User: What surface does this minibinder cover on its target, the ribonuclease P protein component from Chloroflexota?

Target: MYSKEGNNNFISLRSKSDFTRVFEQGRTFSNGMIVLKMAPNELSSNRFGIAVSKRIGNAVIRNKTKRRLKEIVRTLQIKQGWDVVLIARPQIKLAEFTQMQTSAKDIFSKAALLVPNTDN

Starting binder: MKKEEKELKKLFKKLVKKLNKMVKKGASAEDIYKYMKKFKKKHKSKYKFRIEIHDDLIFIYLLNEAENVIIFDEEENTVYLGEFDQ

Folding the sequences together gives this model.
């Protein structure tokens, strides 16, 4: 029996002040494809922001990248109560979906945001 | 778009363009960092910029408006603007 899917509704960060707080007060982690910034919030849930530079590609490529990252985040079991910003590095445009999944799981693991999985 | 937002957007575009020129001419991460510090000091009367270093990445962004962050990525040897959907 697998555990339920990831524990995230993808709730977006909404305000400039929320983004700023994550950048000013947050911690930063990176790997080859993704930069993750995080700060605790006062909520019972997580909120996410995704940044994809125009250097990664045209609007189609950027929207595909955002959609893929959102899908991956929704599948992860992430500790609740965090505001998280993901910044796609240019290398991500060359990645297959499974490579993106591996990279995203890695960055959330580096950030110590993954819930220890009891179902294995 | 308000006049202040247009001015800030123009300023960021100029900075990105300048930094990319420096990278194309072989500027090091140290050169990029020093220029960002000079830029921050030049504009301190109007803008509160913050510069952060993390591994091979250097960020510069405006306090209270971090939705526009400029990133020097040493591993990719490029400068880019992180734009967030809100």
């Amino acid at each position: 029996m697998y555990s339920k899917e990831g524990n995230n509704n993808f709730i977006s960060l909404r305000s400039k002040s929320d983004f700023t707080r994550v950048f000013e007060q947050g911690r930063t982690f990176s790997n080859g494809m993704i930069v993750l910034k995080m700060a605790p919030n006062e909520l019972s849930s997580n909120r996410f922001g995704i940044a994809v530079s125009k250097r990664i590609g045209n609007a189609v490529i950027r929207n595909k990248t955002k959609r893929r990252l959102k899908e991956i985040v929704r599948t992860l079991q992430i500790k609740q109560g965090w505001d998280v910003v993901l910044i796609a590095r240019p290398q991500i445009k060359l990645a297959e979906f499974t490579q993106m999944q591996t990279s995203a799981k890695d960055i959330f693991s580096k950030a110590a945001l993954l819930v220890p999985n009891t179902d294995n | 778009m308000k006049k202040e937002e247009k001015e800030l957007k123009k300023l960021f575009k100029k900075l990105v363009k300048k930094l990319n020129k420096m990278v194309k001419k072989g500027a090091s991460a140290e050169d990029i960092y020093k220029y960002m510090k000079k830029f921050k000091k030049k504009h301190k009367s109007k803008y509160k910029f913050r510069i952060e270093i993390h591994d091979d990445l250097i960020f510069i962004y405006l306090l209270n408006e971090a939705e526009n962050v400029i990133i020097f990525d040493e591993e990719e040897n490029t400068v880019y603007l992180g734009e967030f959907d809100q």

Reply: It covers several strands and the helices and loops around them, where a hydrophobic patch including the target's Phe23, Val35 and Ile87 lies among lysines and arginines. The binder meets this surface mainly with four strands and their loops. Every structure and effect described here is a computational prediction, untested in the laboratory.

User: Call the best design so far the template. The first step combines the binder mutations His54Asp and Glu83Met. His54, in strand 1, rests on target Thr28 and hydrogen-bonds to Ser30, while Glu83, in strand 4, lies against target Lys54. What happens?

Reply: The pair is predicted to weaken binding, so the template stays. No reliable pose emerges, and the two effects cannot be separated.

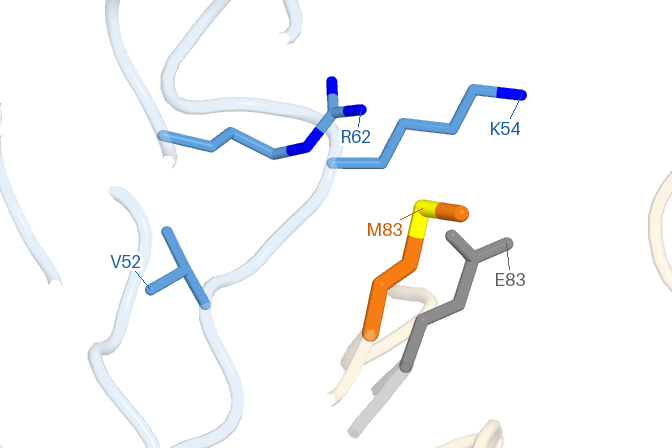
Glu83Met near target Val52, Lys54 and Arg62, with the old side chain gray, the new one orange and target residues blue. The close-ups each come from a single predicted structure, whose polar contacts are dashed; the text goes by what most predictions agree on, which may be fewer bonds.

User: What about Glu65His with Glu67Tyr, in the loop before strand 3? The backbone of Glu65 bonds to target Thr20, and Glu67 forms a salt bridge with target Lys16.

Reply: This is predicted to be beneficial, and both mutations enter the template. His65 only grazes target Thr20 and Glu24, while Tyr67 lies against target Lys16. Nearby contacts rearrange: binder Leu57 gains target Arg89 and binder Phe59 gains target Phe23, though binder Tyr61 loses a hydrogen bond. A ring may suit the lysine's hydrocarbon stem, but neither mutation can be credited alone.

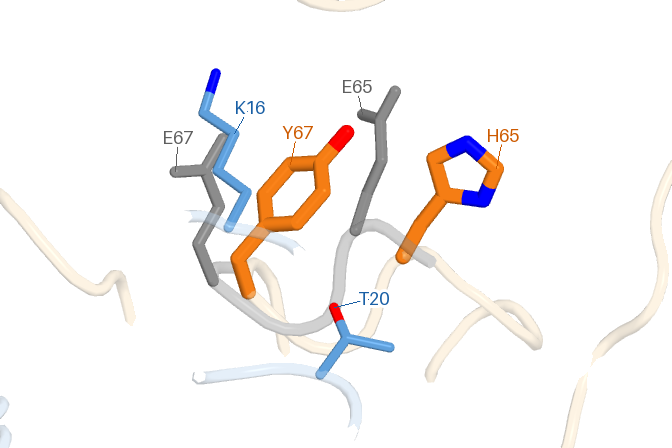
Glu67Tyr and Glu65His beside target Lys16 and Thr20.

User: Loop residue Asp56 makes a salt bridge with target Arg89. How does Asp56Asn fare?

Reply: It is predicted to be neutral and is not kept. Asn56 hardly reaches the arginine, and binder Leu57 loses it, while binder Glu76 gains target Gln91. This salt bridge seems dispensable, perhaps because other binder acids lie near the same arginine.

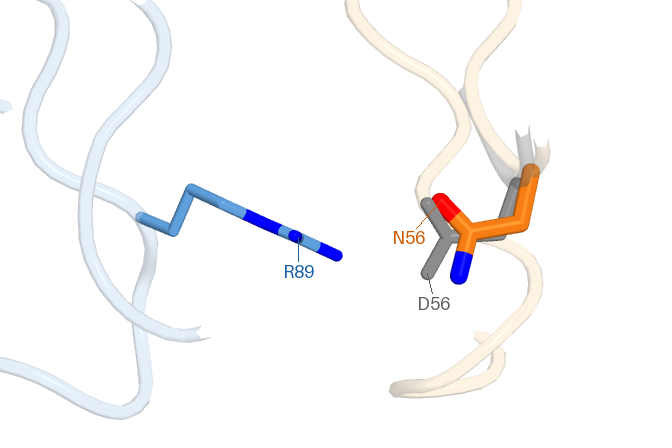
Asp56Asn next to target Arg89.

User: And Phe59Glu with Glu76Leu? Phe59, in strand 2, sits on target Phe23 and Val35, and loop residue Glu76 brushes target Pro90 and Gln91.

Reply: That step scores far below the template, and the binder cannot be placed with confidence. Putting a charge against a hydrophobic patch is a plausible cause, although Glu76Leu may contribute.

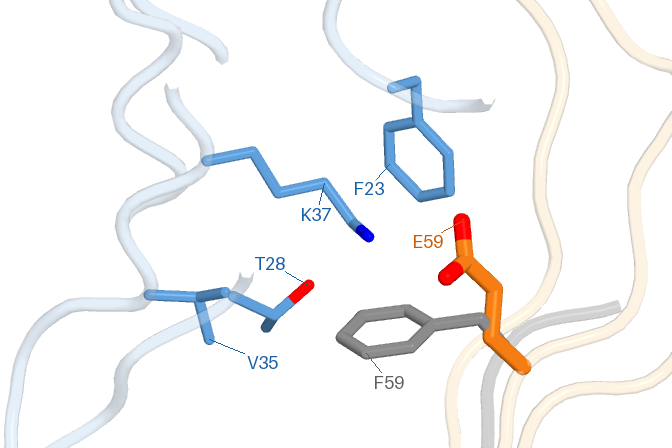
Phe59Glu laid onto the template's pose, with target Phe23, Thr28, Val35 and Lys37.

User: His65 lightly touches target Thr20 and Glu24, and the backbone of Leu81, in strand 4, bonds to target Ser53. What do His65Thr and Leu81Ser do?

Reply: They are expected to hurt greatly. Thr65 skims target Lys16 and Thr20, and Ser81 has only faint contact with target Ser53 and Lys54. Binder His54 also loses its bond to target Ser30. Serine might hold the strand less firmly, but its effect is not isolated.

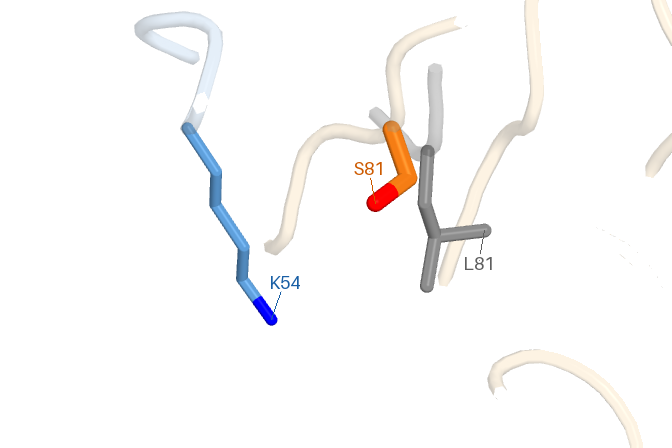
Leu81Ser beside target Lys54.

User: Tyr80, in strand 4, lies against target Ser53, Arg55 and Pro90. What if Tyr80Phe removes its hydroxyl?

Reply: On this template, that is predicted to weaken binding sharply. The ring keeps the same partners, so its own contacts do not explain the drop. Farther away, binder Glu52, Leu57 and Phe59 lose target Thr28, Arg89 and Phe23, respectively, which may reflect a shift in how the binder sits.

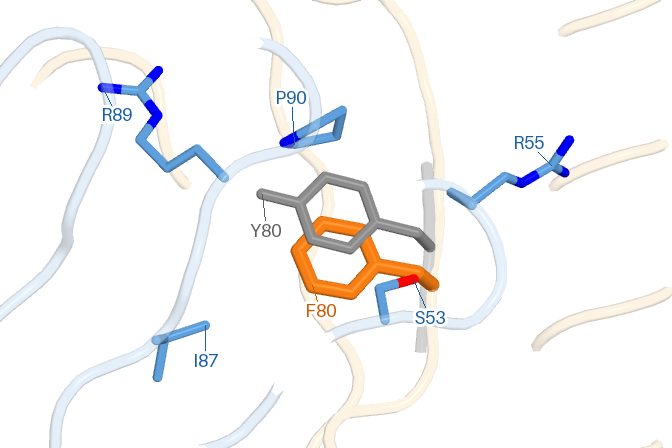
Tyr80Phe among target Ser53, Arg55, Ile87, Arg89 and Pro90.

User: Consider Glu75Leu with Thr78Ile. Loop residue Glu75 pairs with the charge of target Arg89, and Thr78, in strand 4, hydrogen-bonds to target Arg55.

Reply: The combination is predicted to be strongly deleterious, and it yields no dependable pose. Neither new side chain can accept a hydrogen bond from arginine, which probably matters at one or both positions.

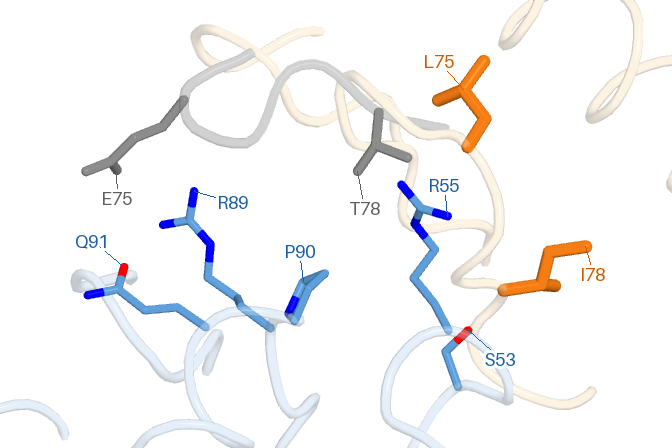
Glu75Leu and Thr78Ile laid onto the template's pose, near target Arg55, Arg89 and Pro90.

User: His54 now touches target Thr28 and Phe29 and bonds to Ser30. How does His54Val compare?

Reply: It scores below the template. Valine keeps the contact with target Thr28 but loses Phe29 and Ser30. As a lone mutation, it suggests that histidine's reach and polar ring are useful here.

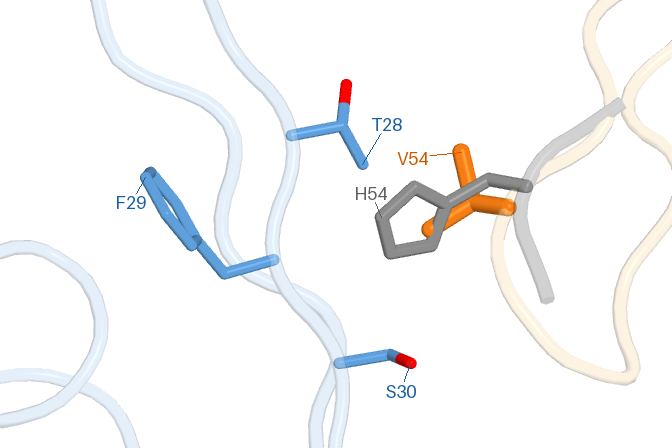
His54Val facing target Thr28, Phe29 and Ser30.

User: Suppose His54Leu replaces that same histidine, together with Tyr61Lys in strand 2, where the tyrosine rests on target Phe23 and Glu24.

Reply: Together they are expected to hurt badly. The binder's placement becomes uncertain, so the new contacts are unknown. Leucine cannot reproduce histidine's hydrogen bond, and lysine offers target Phe23 no aromatic partner; either loss could be responsible.

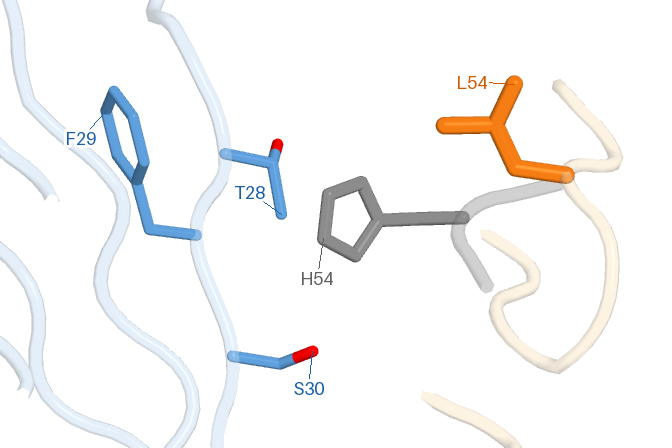
His54Leu laid onto the template's pose, with target Thr28, Phe29 and Ser30.

User: What does Thr78Val do alone, given the threonine's hydrogen bond to target Arg55?

Reply: It is predicted to weaken binding greatly, leaving no trustworthy pose. Valine has nearly threonine's shape, with a methyl in place of the hydroxyl, so the missing hydrogen bond is the likely cause.

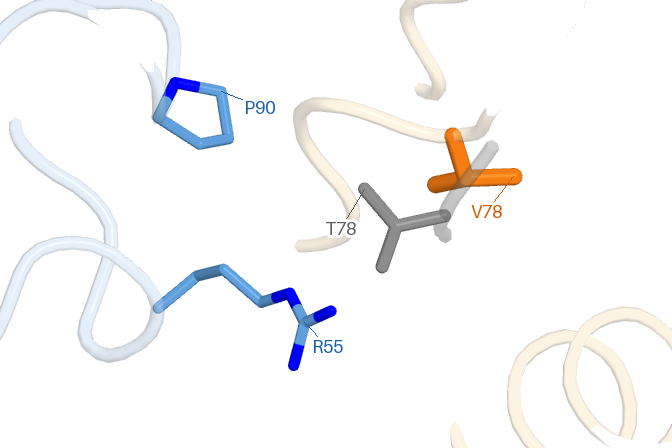
Thr78Val laid onto the template's pose, beside target Arg55 and Pro90.

User: In this template, Glu83 only grazes target Ala51. What about Glu83Leu?

Reply: The variant scores far below the template and has no well-defined pose. So slight a contact does not explain this. The negative charge may suit the basic surroundings, which would also fit the step containing Glu83Met.

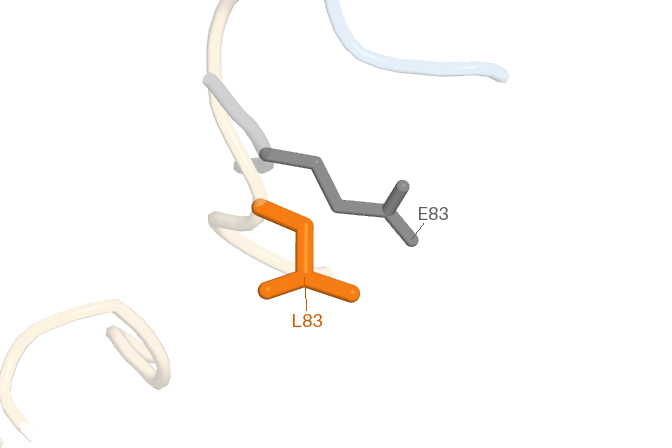
Glu83Leu, with no target residue close enough to be drawn.

User: Leu57, in strand 2, leans on target Arg89, and the backbone of loop residue Asn64 bonds to target Glu24. How do Leu57Ile and Asn64Asp fare?

Reply: They are predicted to be highly deleterious, with no convincing arrangement of the complex. Isoleucine branches closer to the backbone and may fit poorly, or aspartate may repel target Glu24.

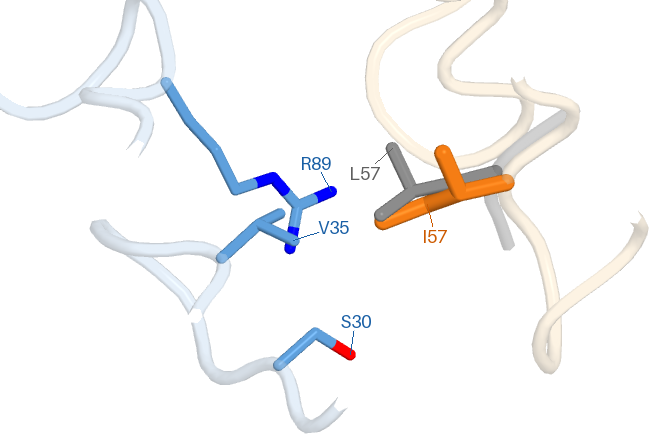
Leu57Ile near target Ser30, Val35 and Arg89.

User: And if Leu57Ala and Asn64Ala shorten those same partners of target Arg89 and Glu24?

Reply: That is also expected to hurt severely. Ala57 makes no lasting contact, and Ala64 just brushes target Thr20. Binder Leu63 picks up target Thr20 and Glu24, but strand 1 loses hydrogen bonds and binder Phe59 leaves target Phe23. Both steps suggest that at least one original residue helps seat the binder.

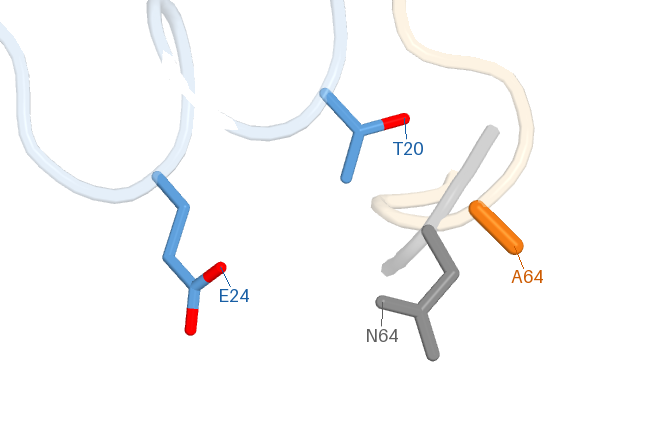
Asn64Ala beside target Thr20 and Glu24.

User: Gly82, in strand 4, has no consistent contact with the target. What does Gly82Ala do?

Reply: It is predicted to strengthen binding and joins the template. Ala82 lightly touches target Ala51, Val52 and Ile87. Binder Tyr61 now bonds to the target backbone at Phe23, and binder Tyr67 does so at Arg14 and Lys16, while some other contacts with target Phe23 and Glu24 disappear. The methyl may fill a small gap, or alanine may steady the strand better than flexible glycine.

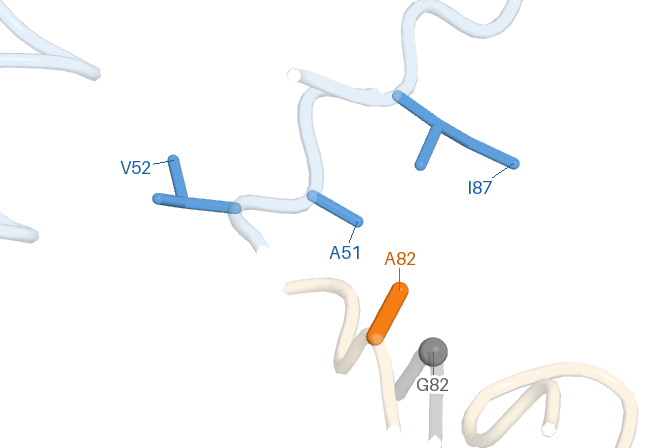
Gly82Ala facing target Ala51, Val52 and Ile87.

User: Glu75 still forms its salt bridge with target Arg89. Does Glu75Asp change anything?

Reply: It scores about level with the template and is not adopted. The shorter acid scarcely reaches the arginine, and binder Leu81 loses its packing against target Lys54. This salt bridge, too, appears to contribute little.

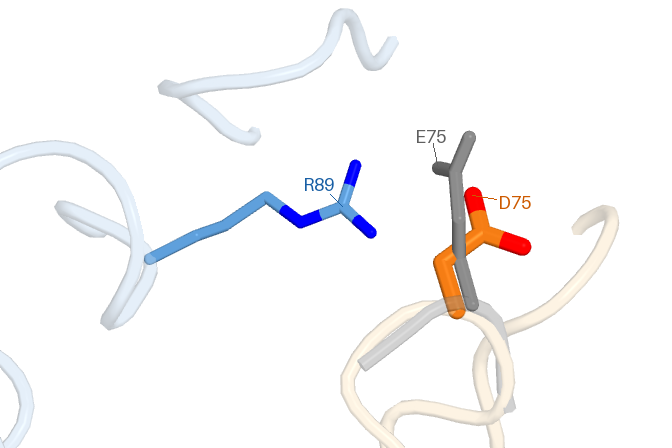
Glu75Asp next to target Arg89.

User: What about Ala66Pro with Tyr80Phe? Loop residue Ala66 sits on target Phe19 and Phe23, and Tyr80 on target Ser53, Arg55 and Pro90.

Reply: The pair is predicted to be neutral, so the template is unchanged. Both positions keep their partners, and Phe80 adds target Arg89, while binder Glu75, Glu76 and Thr78 lose their links to target Arg89, Pro90 and Arg55, respectively. The cost of Tyr80Phe therefore seems to depend on context, with either Pro66 or Ala82 in the binder possibly offsetting it.

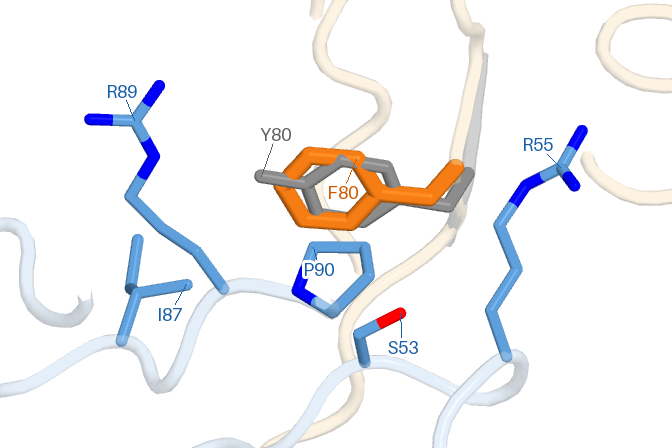
Tyr80Phe surrounded by target Ser53, Arg55, Ile87, Arg89 and Pro90.

User: How does Thr78Val fare on the current template, where Thr78 still bonds to target Arg55?

Reply: Again it is predicted to be strongly deleterious. Valine touches the arginine but cannot hydrogen-bond to it. Binder Tyr67 also loses its bonds to the target backbone, and binder Glu76 leaves target Pro90. The hydroxyl seems important on both templates, though the previous step tolerates losing its bond, so that bond may not be the whole explanation.

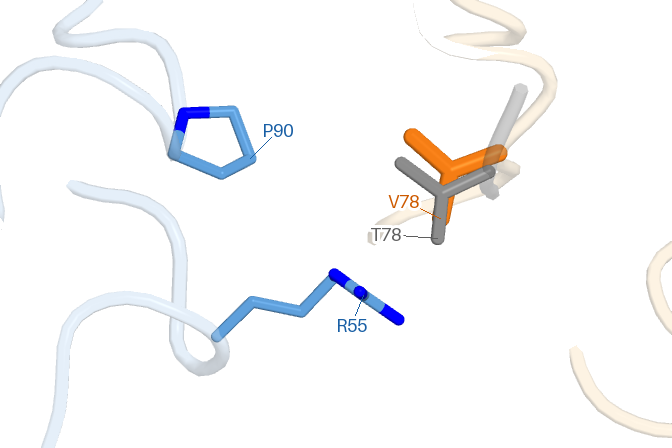
Thr78Val beside target Arg55 and Pro90.

User: Asp85, in the tail after strand 4, forms a salt bridge with target Lys66. What happens with Asp85Leu?

Reply: This mutation is expected to help, and it is carried forward. Leu85 nestles against target Val52, Arg62 and Lys66, while its backbone bonds to that lysine and to the backbone of target Ile50. Elsewhere, the contacts exchanged on adding Gly82Ala switch back. Leucine probably suits the valine and the hydrocarbon stems of the basic residues, holding the tail alongside the target's strand.

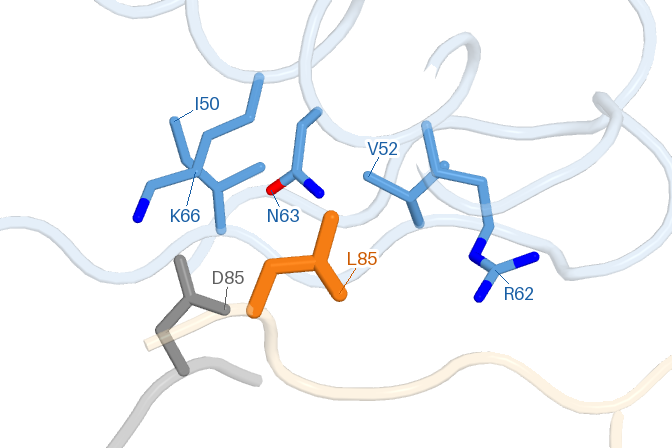
Asp85Leu among target Ile50, Val52, Arg62, Asn63 and Lys66.

User: Which design is best overall?

Reply: The one carrying Glu65His, Glu67Tyr, Gly82Ala and Asp85Leu, which scores far above the start and has a confidently predicted interface.

Final binder: MKKEEKELKKLFKKLVKKLNKMVKKGASAEDIYKYMKKFKKKHKSKYKFRIEIHDDLIFIYLLNHAYNVIIFDEEENTVYLAEFLQ

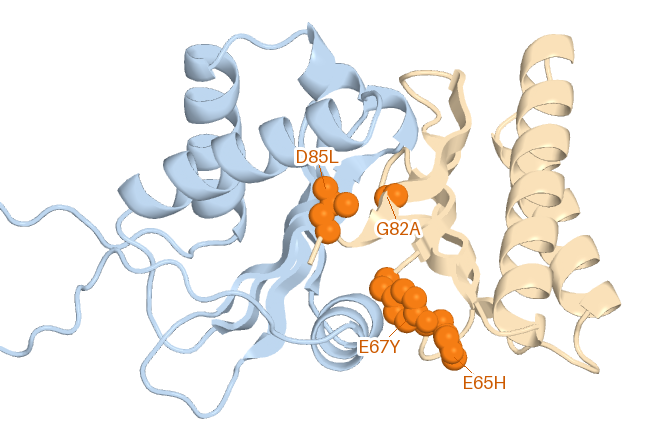
The whole final complex, with the target pale blue, the binder pale orange and side chains that differ from the start as orange spheres.

User: So what does this target want from a binder?

Reply: The predictions favor a fourth strand and tail that pair backbone to backbone with the target, joining binder Leu81, Glu83 and Leu85 to target Lys54, Val52 and Ile50. Along this binder segment they prefer threonine at 78 facing target Arg55, alanine over glycine at 82, glutamate at 83, which ends up in a salt bridge with target Lys54, and leucine over aspartate at 85. Tyrosine is the safer ring at 80.

They also favor binder His54 by target Thr28. Less certainly, since the evidence comes from paired mutations, they favor the binder's aromatic Phe59 and Tyr61 on target Phe23, its His65 and Tyr67 together, and keeping its Leu57, Asn64 and Leu81.

The changes to avoid are hydrophobic replacements at binder positions 54, 78 and 83 and, probably, charges facing target Phe23. Although this surface is basic, not every acid is needed: the salt bridges from binder Asp56 and Glu75 each appear dispensable, and at 85 the predictions favor hydrophobic packing over charge pairing.